Substitutions in a nanobody against a YbjN domain-containing protein

The site on this YbjN domain-containing protein from Pseudomonadota mixes two kinds of chemistry. A helix and nearby strands expose aromatic and aliphatic side chains, while the adjoining loops carry both positive and negative charges. A nanobody has to cover the greasy surface without leaving the polar groups around it short of partners. Nothing here is measured in a lab: the structures are predictions, and each effect is judged by how the predicted interface scores.

Target sequence: MDSSDFIQVSDLRSLDKAIRKLGIEAIEGVENGVPVLTVTIGRTLFMATIHNQCLKLMYRLRESDQPGGVDFSNKWNMYNFMGTLIPFTDGYAMKHETLVSNGIVAGNLKDTLTCFAQSISKFQNEWFTLTT

Starting nanobody: DVQLVESGGGLVQPGGSLRLSCAASGDLSGLFGMGWYRQAPGKQRELVATINTNGIIKYADSVKGRFTISRDNAKNTVYLQMNSLRPEDTAVYYCNALLIPGLGDVYHYWGQGTLVTVSS

Co-folded model of the target and the binder:
């Protein structure tokens, strides 16, 4: 797959094919009864799906009795463009969503996935210094 | 399953030194950090020092400058060099391993503890 190729990613099957052609590991999984892809880049795992003509990337960090910090999340969102951080009562979620209703350039798909993985790694390190 | 084995505890005089070791074994998929906590009788367990797989280190304020954490990545072993020991450092020291093995669930594993007693 050439990085300049324009590709259609309209459903989970076409997304899976595109990710595999980019040389990225993806395995079918289920989240709350909904089929998703579990994507692996380096040492990070996250979920990817197509919903409402959007590519949706999702990561969740859970730790019992450790609510996510609102101030930390606001600061994160101010300075980071790949991955919106959302605090919950048991940790954080990170998400990134982009419209793919008219397709996507293959290189941009790869960069989106790679940058989201990099954001997860950055977040894990900052979370470690904050909560330990 | 993860197993943690601490060693190096004992009795030492104030001002003395000890070196604690902790070896991790088992399914270390998702190992993200290791460290040391301590618990004195009647007190809550508190952080002493942690180090993650990217080399980020954190110390409790009470031990900064006296204790040094280090890691042998090849052996999945962490060490705590404790210098200038004080009676208030007396506690059971526990090794901790922090794992994020899947889609972000955080797991902590604990060793059995090693007693450090600082008294004359």
């Amino acid at each position: 797959m050439d990085s300049s190729d324009f590709i259609q990613v309209s459903d989970l099957r076409s997304l899976d094919k595109a990710i595999r052609k980019l040389g990225i590991e993806a395995i079918e999984g289920v989240e709350n009864g909904v089929p998703v892809l579990t994507v692996t880049i380096g040492r990070t795992l996250f979920m990817a799906t197509i919903h409402n003509q959007c590519l949706k990337l999702m990561y969740r960090l859970r730790e019992s009795d450790q609510p996510g910090g609102v101030d930390f999340s606001n600061k994160w969102n101010m300075y980071n463009f790949m991955g919106t951080l959302i605090p919950f009562t048991d940790g954080y979620a990170m998400k990134h969503e982009t419209l793919v209703s008219n397709g996507i350039v293959a290189g941009n798909l790869k960069d989106t996935l790679t940058c989201f993985a990099q954001s997860i790694s950055k977040f894990q390190n900052e979370w470690f210094t904050l909560t330990t | 399953d993860v197993q943690l084995v601490e060693s190096g505890g004992g009795l030492v005089q104030p001002g003395g030194s000890l070196r604690l070791s902790c070896a991790a074994s088992g399914d270390l998929s998702g190992l993200f950090g290791m460290g040391w906590y301590r618990q004195a009788p009647g007190k809550q367990r508190e952080l002493v020092a942690t180090i993650n797989t990217n080399g980020i280190i954190k110390y409790a304020d009470s031990v900064k400058g006296r204790f040094t954490i280090s890691r042998d990545n090849a052996k999945n072993t962490v060490y705590l060099q404790m210098n200038s020991l004080r009676p208030e450092d007396t506690a059971v020291y526990y090794c901790n391993a922090l794992l994020i093995p899947g889609l972000g669930d955080v797991y902590h594993y604990w060793g059995q503890g090693t007693l450090v007693t600082v008294s004359s």

Numbering is sequential along each chain and follows no antibody scheme. Each trial is compared with the baseline, the best design up to that point.

Trial 1. L31→R, in CDR1, brings a large predicted loss. The binder's L31 has no stable contact with the target, and the arginine variant cannot be placed reliably, so contacts do not explain the result. The leucine may help shape its own loop, and it stays.

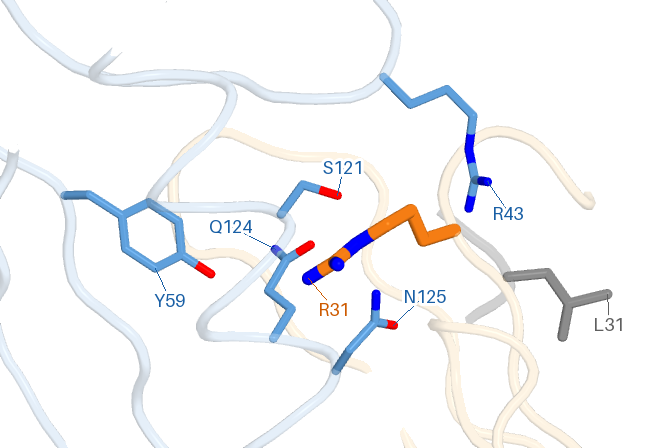
L31→R overlaid on the earlier design's pose near target R43, Q124 and N125, with the old side chain gray, the new one orange and target residues blue. Here and below, any dashes link polar atoms that lie close in one sampled model; some don't hold up in repeat predictions, and the text doesn't count them.

Trial 2. F32→Y, also in CDR1, is computed to be unfavorable. Phenylalanine rests against Q124 and F128 of the target helix. Tyrosine keeps that packing and adds hydrogen bonds to the backbone of Q124 and N125 and to N125 itself, while the binder's N54 stops packing against N125. The new bonds may not repay the cost of taking a hydroxyl out of water. F32 is retained.

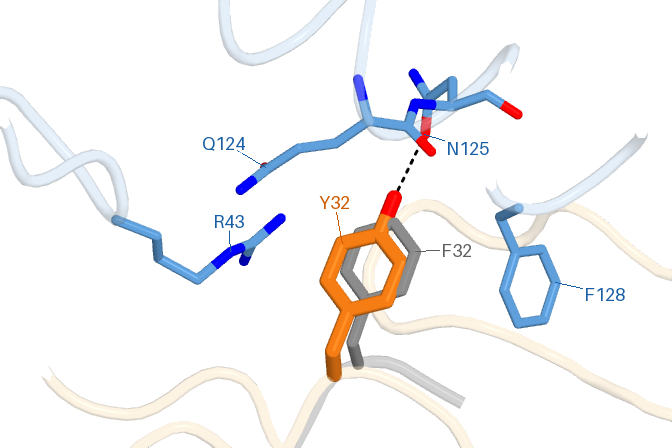
F32→Y beside target Q124, N125 and F128.

Trial 3. For L103→V in CDR3, the predicted effect is negative. Leucine covers the target strand residues L45, F46 and M47, whereas valine touches M47 and Y59. Elsewhere, binder T53 gains contact with target R43, and binder I56 loses target F128. The shorter side chain probably covers the hydrophobic strand less well, and the baseline is unchanged.

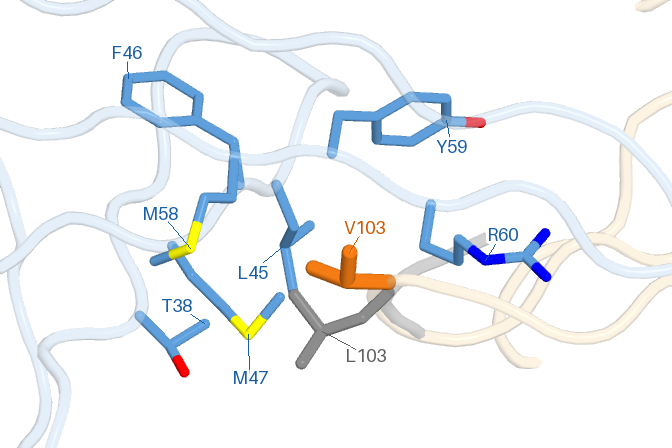
L103→V with target L45, F46, M47 and Y59.

Trial 4. D105→F, in CDR3, is inferior by the score. Aspartate forms a salt bridge with R62 of the target, and phenylalanine only lies against that residue. A nonpolar ring seems a poor replacement for a charged group at this polar edge of the site. It is not adopted.

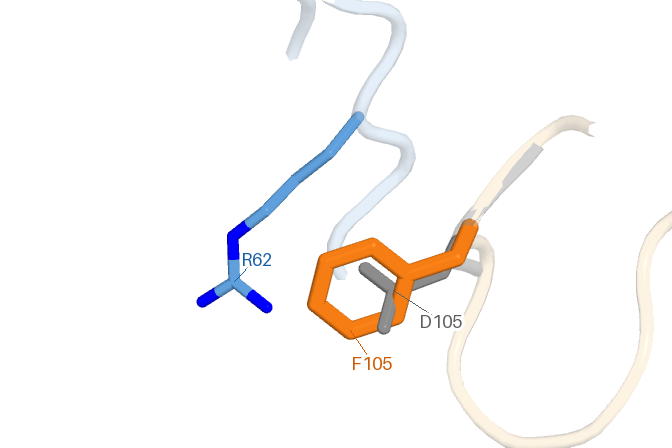
D105→F next to target R62.

Trial 5. G33→A in CDR1 and N54→S in CDR2 together give a predicted gain. Glycine only grazes target F128, while alanine's methyl group sits against the ring, and binder L98 gives up its own contact with F128. Serine preserves the hydrogen bond that asparagine makes to target N125, though not the packing. Closer cover of F128 is a plausible cause, but neither substitution is tested alone. Both enter the baseline.

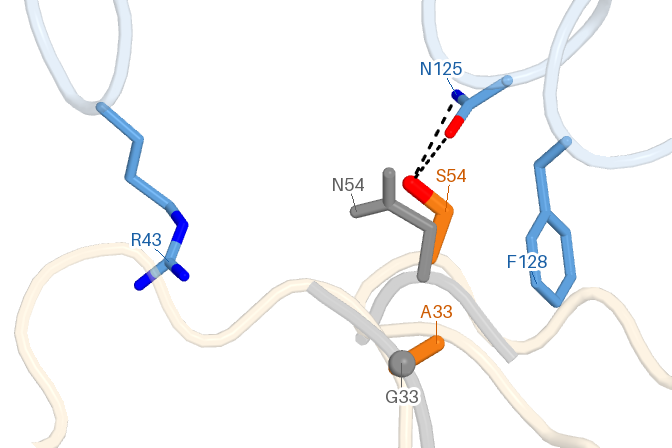
G33→A and N54→S with target R43, N125 and F128.

Trial 6. I100→T, in CDR3, results in a predicted loss. In this baseline, isoleucine lightly brushes target Y59, L61, Q124 and W127, and threonine keeps only the faint contact with Q124. Even loose contacts appear to matter in this largely hydrophobic space, which a smaller, more polar side chain would fill poorly. I100 stays.

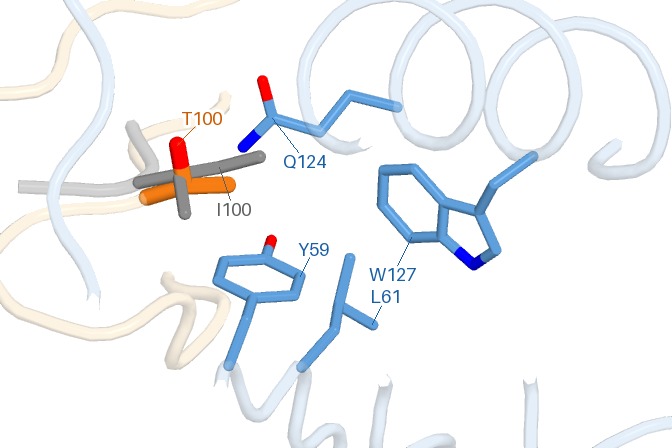
I100→T among target Y59, L61, Q124 and W127.

Trial 7. L98→Y, in CDR3, is computed to be strongly unfavorable. Leucine leans on target W127. Tyrosine reaches both W127 and F128, but the binder's I56 loses its contact with F128. The larger ring may crowd an area that its neighbors already fill. Leucine is kept.

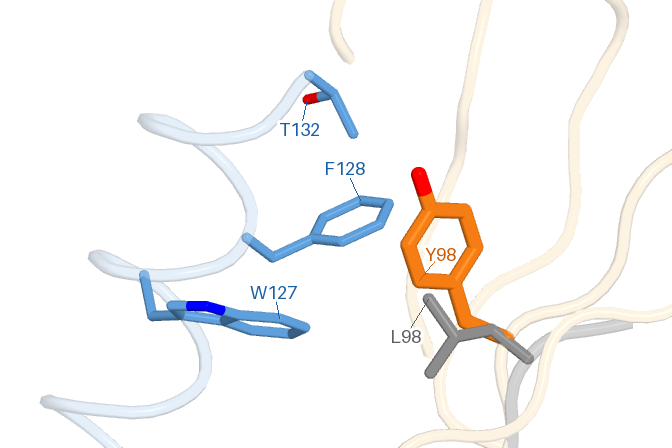
L98→Y with target W127, F128 and T132.

Trial 8. With F32→T in CDR1 and D105→E in CDR3, the predicted effect is sharply negative. In the baseline, F32 covers target Q124 and F128, and D105 pairs with target R62. The variant has no dependable predicted arrangement. Losing the aromatic ring looks more drastic than lengthening an acid by one carbon, but the two effects cannot be separated. Neither substitution is carried forward.

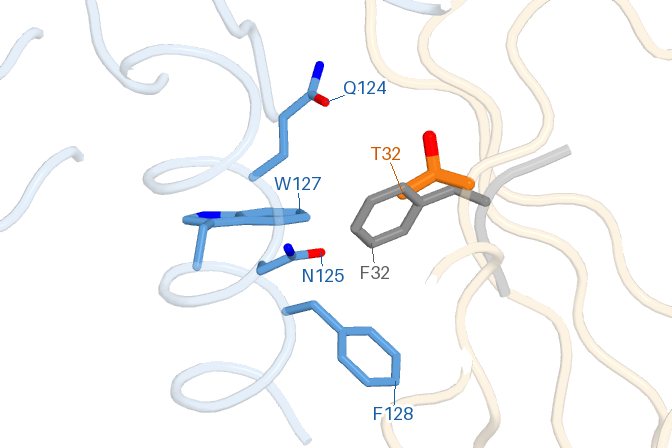
F32→T beside target Q124, N125, W127 and F128.

Trial 9. V106→Y, in CDR3, is far inferior by the score. Valine nestles among target L61, R62, E63 and W127, and its backbone forms a hydrogen bond with the backbone of R62. With tyrosine, the prediction settles on no clear binding mode. A bulky ring probably cannot fit while the two backbones stay close enough to pair, so V106 remains.

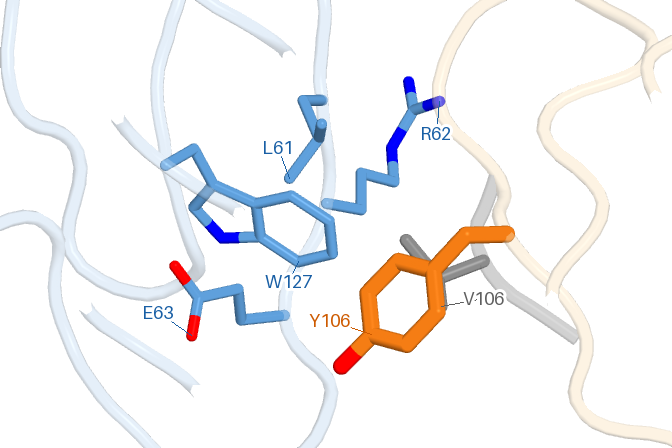
V106→Y with target L61, R62, E63 and W127.

Trial 10. A large predicted loss follows I56→P in CDR2. Isoleucine lies across N125 and F128 of the target helix, while proline holds no lasting contact. Proline has less reach and restricts the backbone, so it may also distort the loop that carries the binder's N52 and S54. The baseline keeps isoleucine.

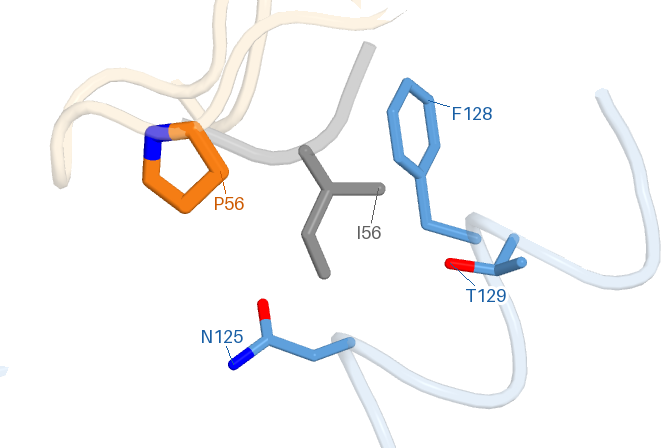
I56→P near target N125, F128 and T129.

Trial 11. G102→F, in CDR3, is computed to be favorable. Glycine makes only glancing contact with target L45, whereas phenylalanine spreads over T38, L45, F46 and M47, taking the last three over from the binder's L103. Binder T53, L98 and I100 also gain contacts with target R43, F128 and L61, respectively. A broad ring appears well suited to this hydrophobic strand surface and may help seat the rest of the loop. F102 joins the baseline.

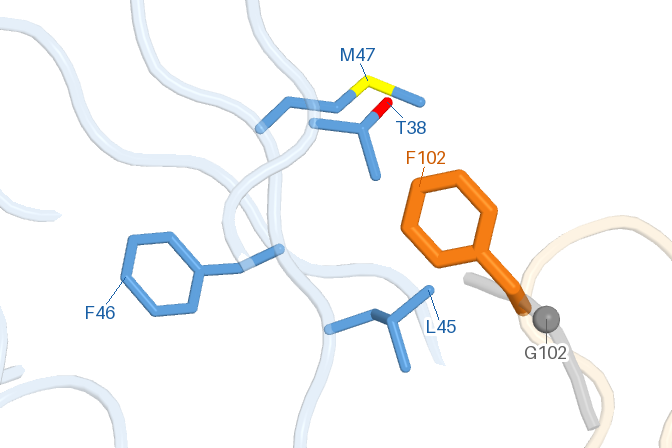
G102→F against target T38, L45, F46 and M47.

Trial 12. D105→R, in CDR3, is superior by the score. In the current baseline, aspartate no longer pairs with target R62, and instead touches and hydrogen-bonds to S64. Arginine runs alongside R62, donates a hydrogen bond to the backbone of E63 and forms salt bridges with target D65 and D90. A long, positive side chain seems to suit these acid-rich loops better than a short, negative one. R105 is carried forward.

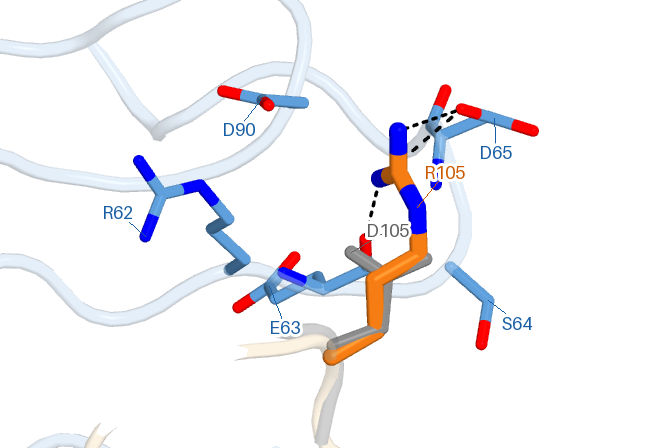
D105→R with target R62, E63, S64, D65 and D90.

Trial 13. For R105→K, the predicted effect is about neutral. Lysine keeps the contact with target R62 but lacks arginine's hydrogen bond to E63 and both salt bridges. Those particular bonds therefore seem dispensable, and what the two residues share, a positive charge on a long flexible chain, may matter more. The baseline stays with arginine.

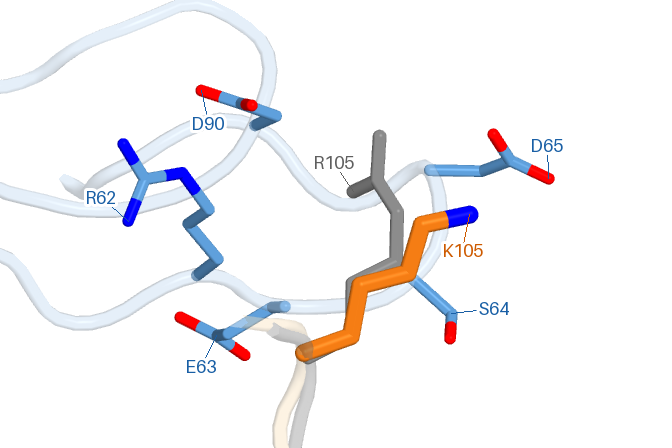
R105→K with target R62, E63, S64, D65 and D90.

Trial 14. N52→F, in CDR2, produces a large predicted loss. Asparagine hydrogen-bonds to target N125 while resting against F128. The phenylalanine variant cannot be positioned with confidence. Its ring cannot supply that hydrogen bond and is probably too large for the space, so N52 is retained.

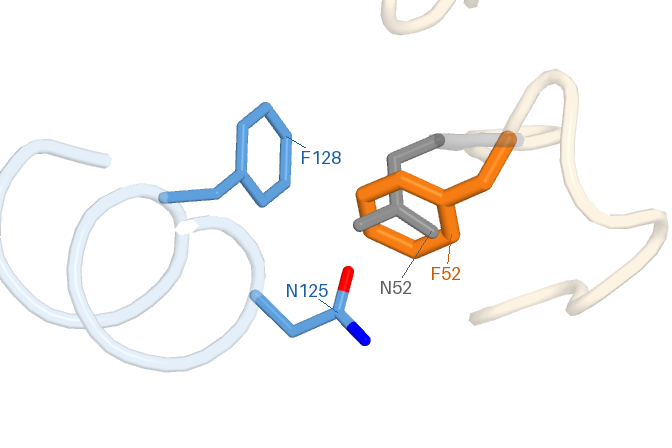
N52→F beside target N125 and F128.

Trial 15. N52→E is computed to be highly unfavorable. Again no trustworthy complex emerges to replace asparagine's contacts with target N125 and F128. Glutamate is polar, but it is longer, charged and unable to donate a hydrogen bond. Taken with phenylalanine, this suggests that the position needs a compact, neutral polar group. Asparagine stays.

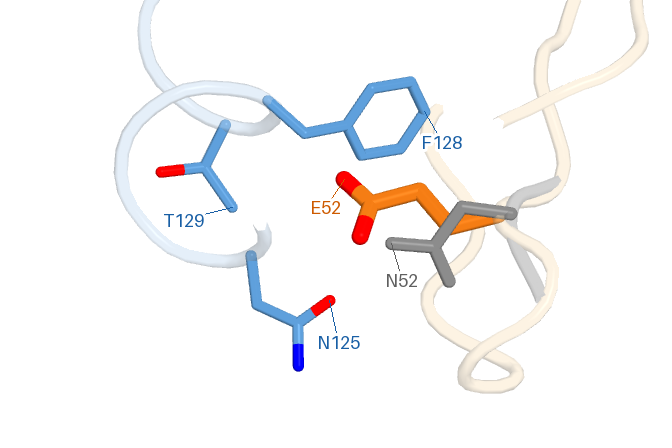
N52→E overlaid on the earlier design's pose near target N125, F128 and T129.

Trial 16. For G30→S in CDR1, the predicted effect is positive. Neither residue makes a persistent contact with the target, and the only change at the interface is that binder R105 loses its salt bridge to target D90. The contacts do not account for the gain, though serine might steady a loop that glycine leaves flexible. S30 becomes part of the baseline.

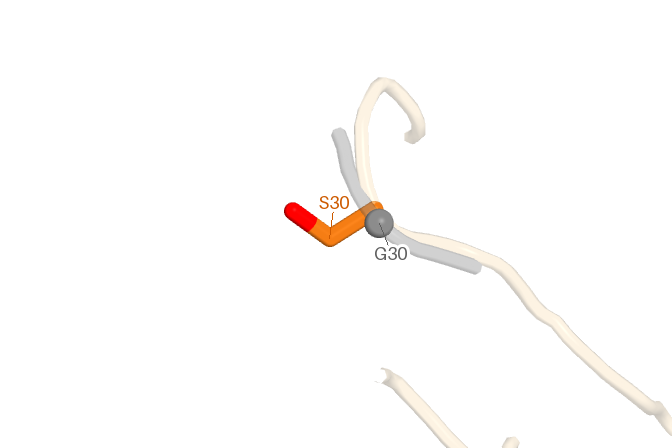
G30→S, with no target residue close enough to be drawn.

Trial 17. F102→D, in CDR3, is markedly inferior by the score. Phenylalanine covers target T38, L45 and F46 in this baseline, and aspartate reaches only L45. The substitution uncovers hydrophobic surface and sets a charge beside it, which likely explains the loss. F102 is kept.

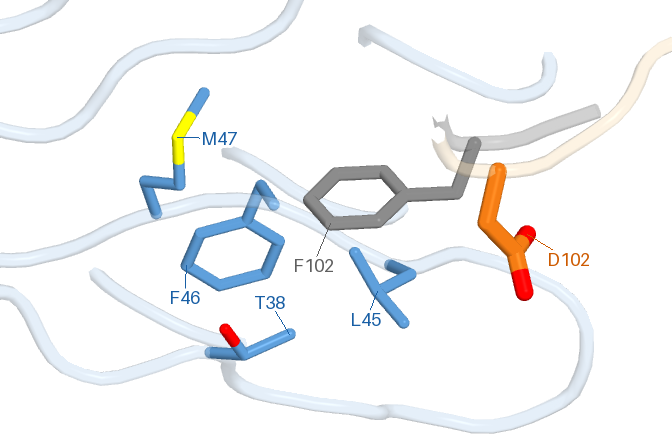
F102→D against target T38, L45, F46 and M47.

The best design overall is the baseline from trial 16, carrying G30→S, G33→A, N54→S, G102→F and D105→R. It is far superior to the start by the score, and its interface is predicted with confidence.

Final nanobody: DVQLVESGGGLVQPGGSLRLSCAASGDLSSLFAMGWYRQAPGKQRELVATINTSGIIKYADSVKGRFTISRDNAKNTVYLQMNSLRPEDTAVYYCNALLIPFLGRVYHYWGQGTLVTVSS

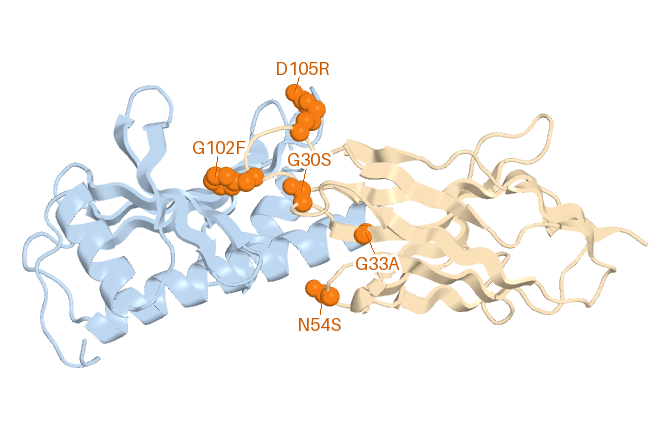
The final complex, with the target pale blue, the binder pale orange and the side chains that differ from the start shown as orange spheres.

The predictions favor a binder that closely surrounds W127 and F128 on the target helix with mostly nonpolar side chains. Binder F32, A33, T50, I56 and L98 meet F128, while L98, I100 and V106 meet W127. Compact, neutral polar residues at binder positions 52 and 54 hydrogen-bond to target N125. The binder's K58 also bonds to the backbone of target T129 and T132, though it is never varied.

Beyond the helix, the predictions favor a large hydrophobic side chain over target L45 and F46, supplied here by F102. They also favor a compact residue at binder position 106, where the backbone pairs with target R62, and arginine or lysine at 105, near the acidic loops.

The changes to avoid, according to the predictions, are tyrosine at binder positions 32, 98 or 106, bulk or negative charge at 52, proline at 56, arginine at 31, and smaller or more polar residues where CDR3 covers hydrophobic surface. Added contacts alone are a poor guide, since several substitutions make new ones and still bring a predicted loss.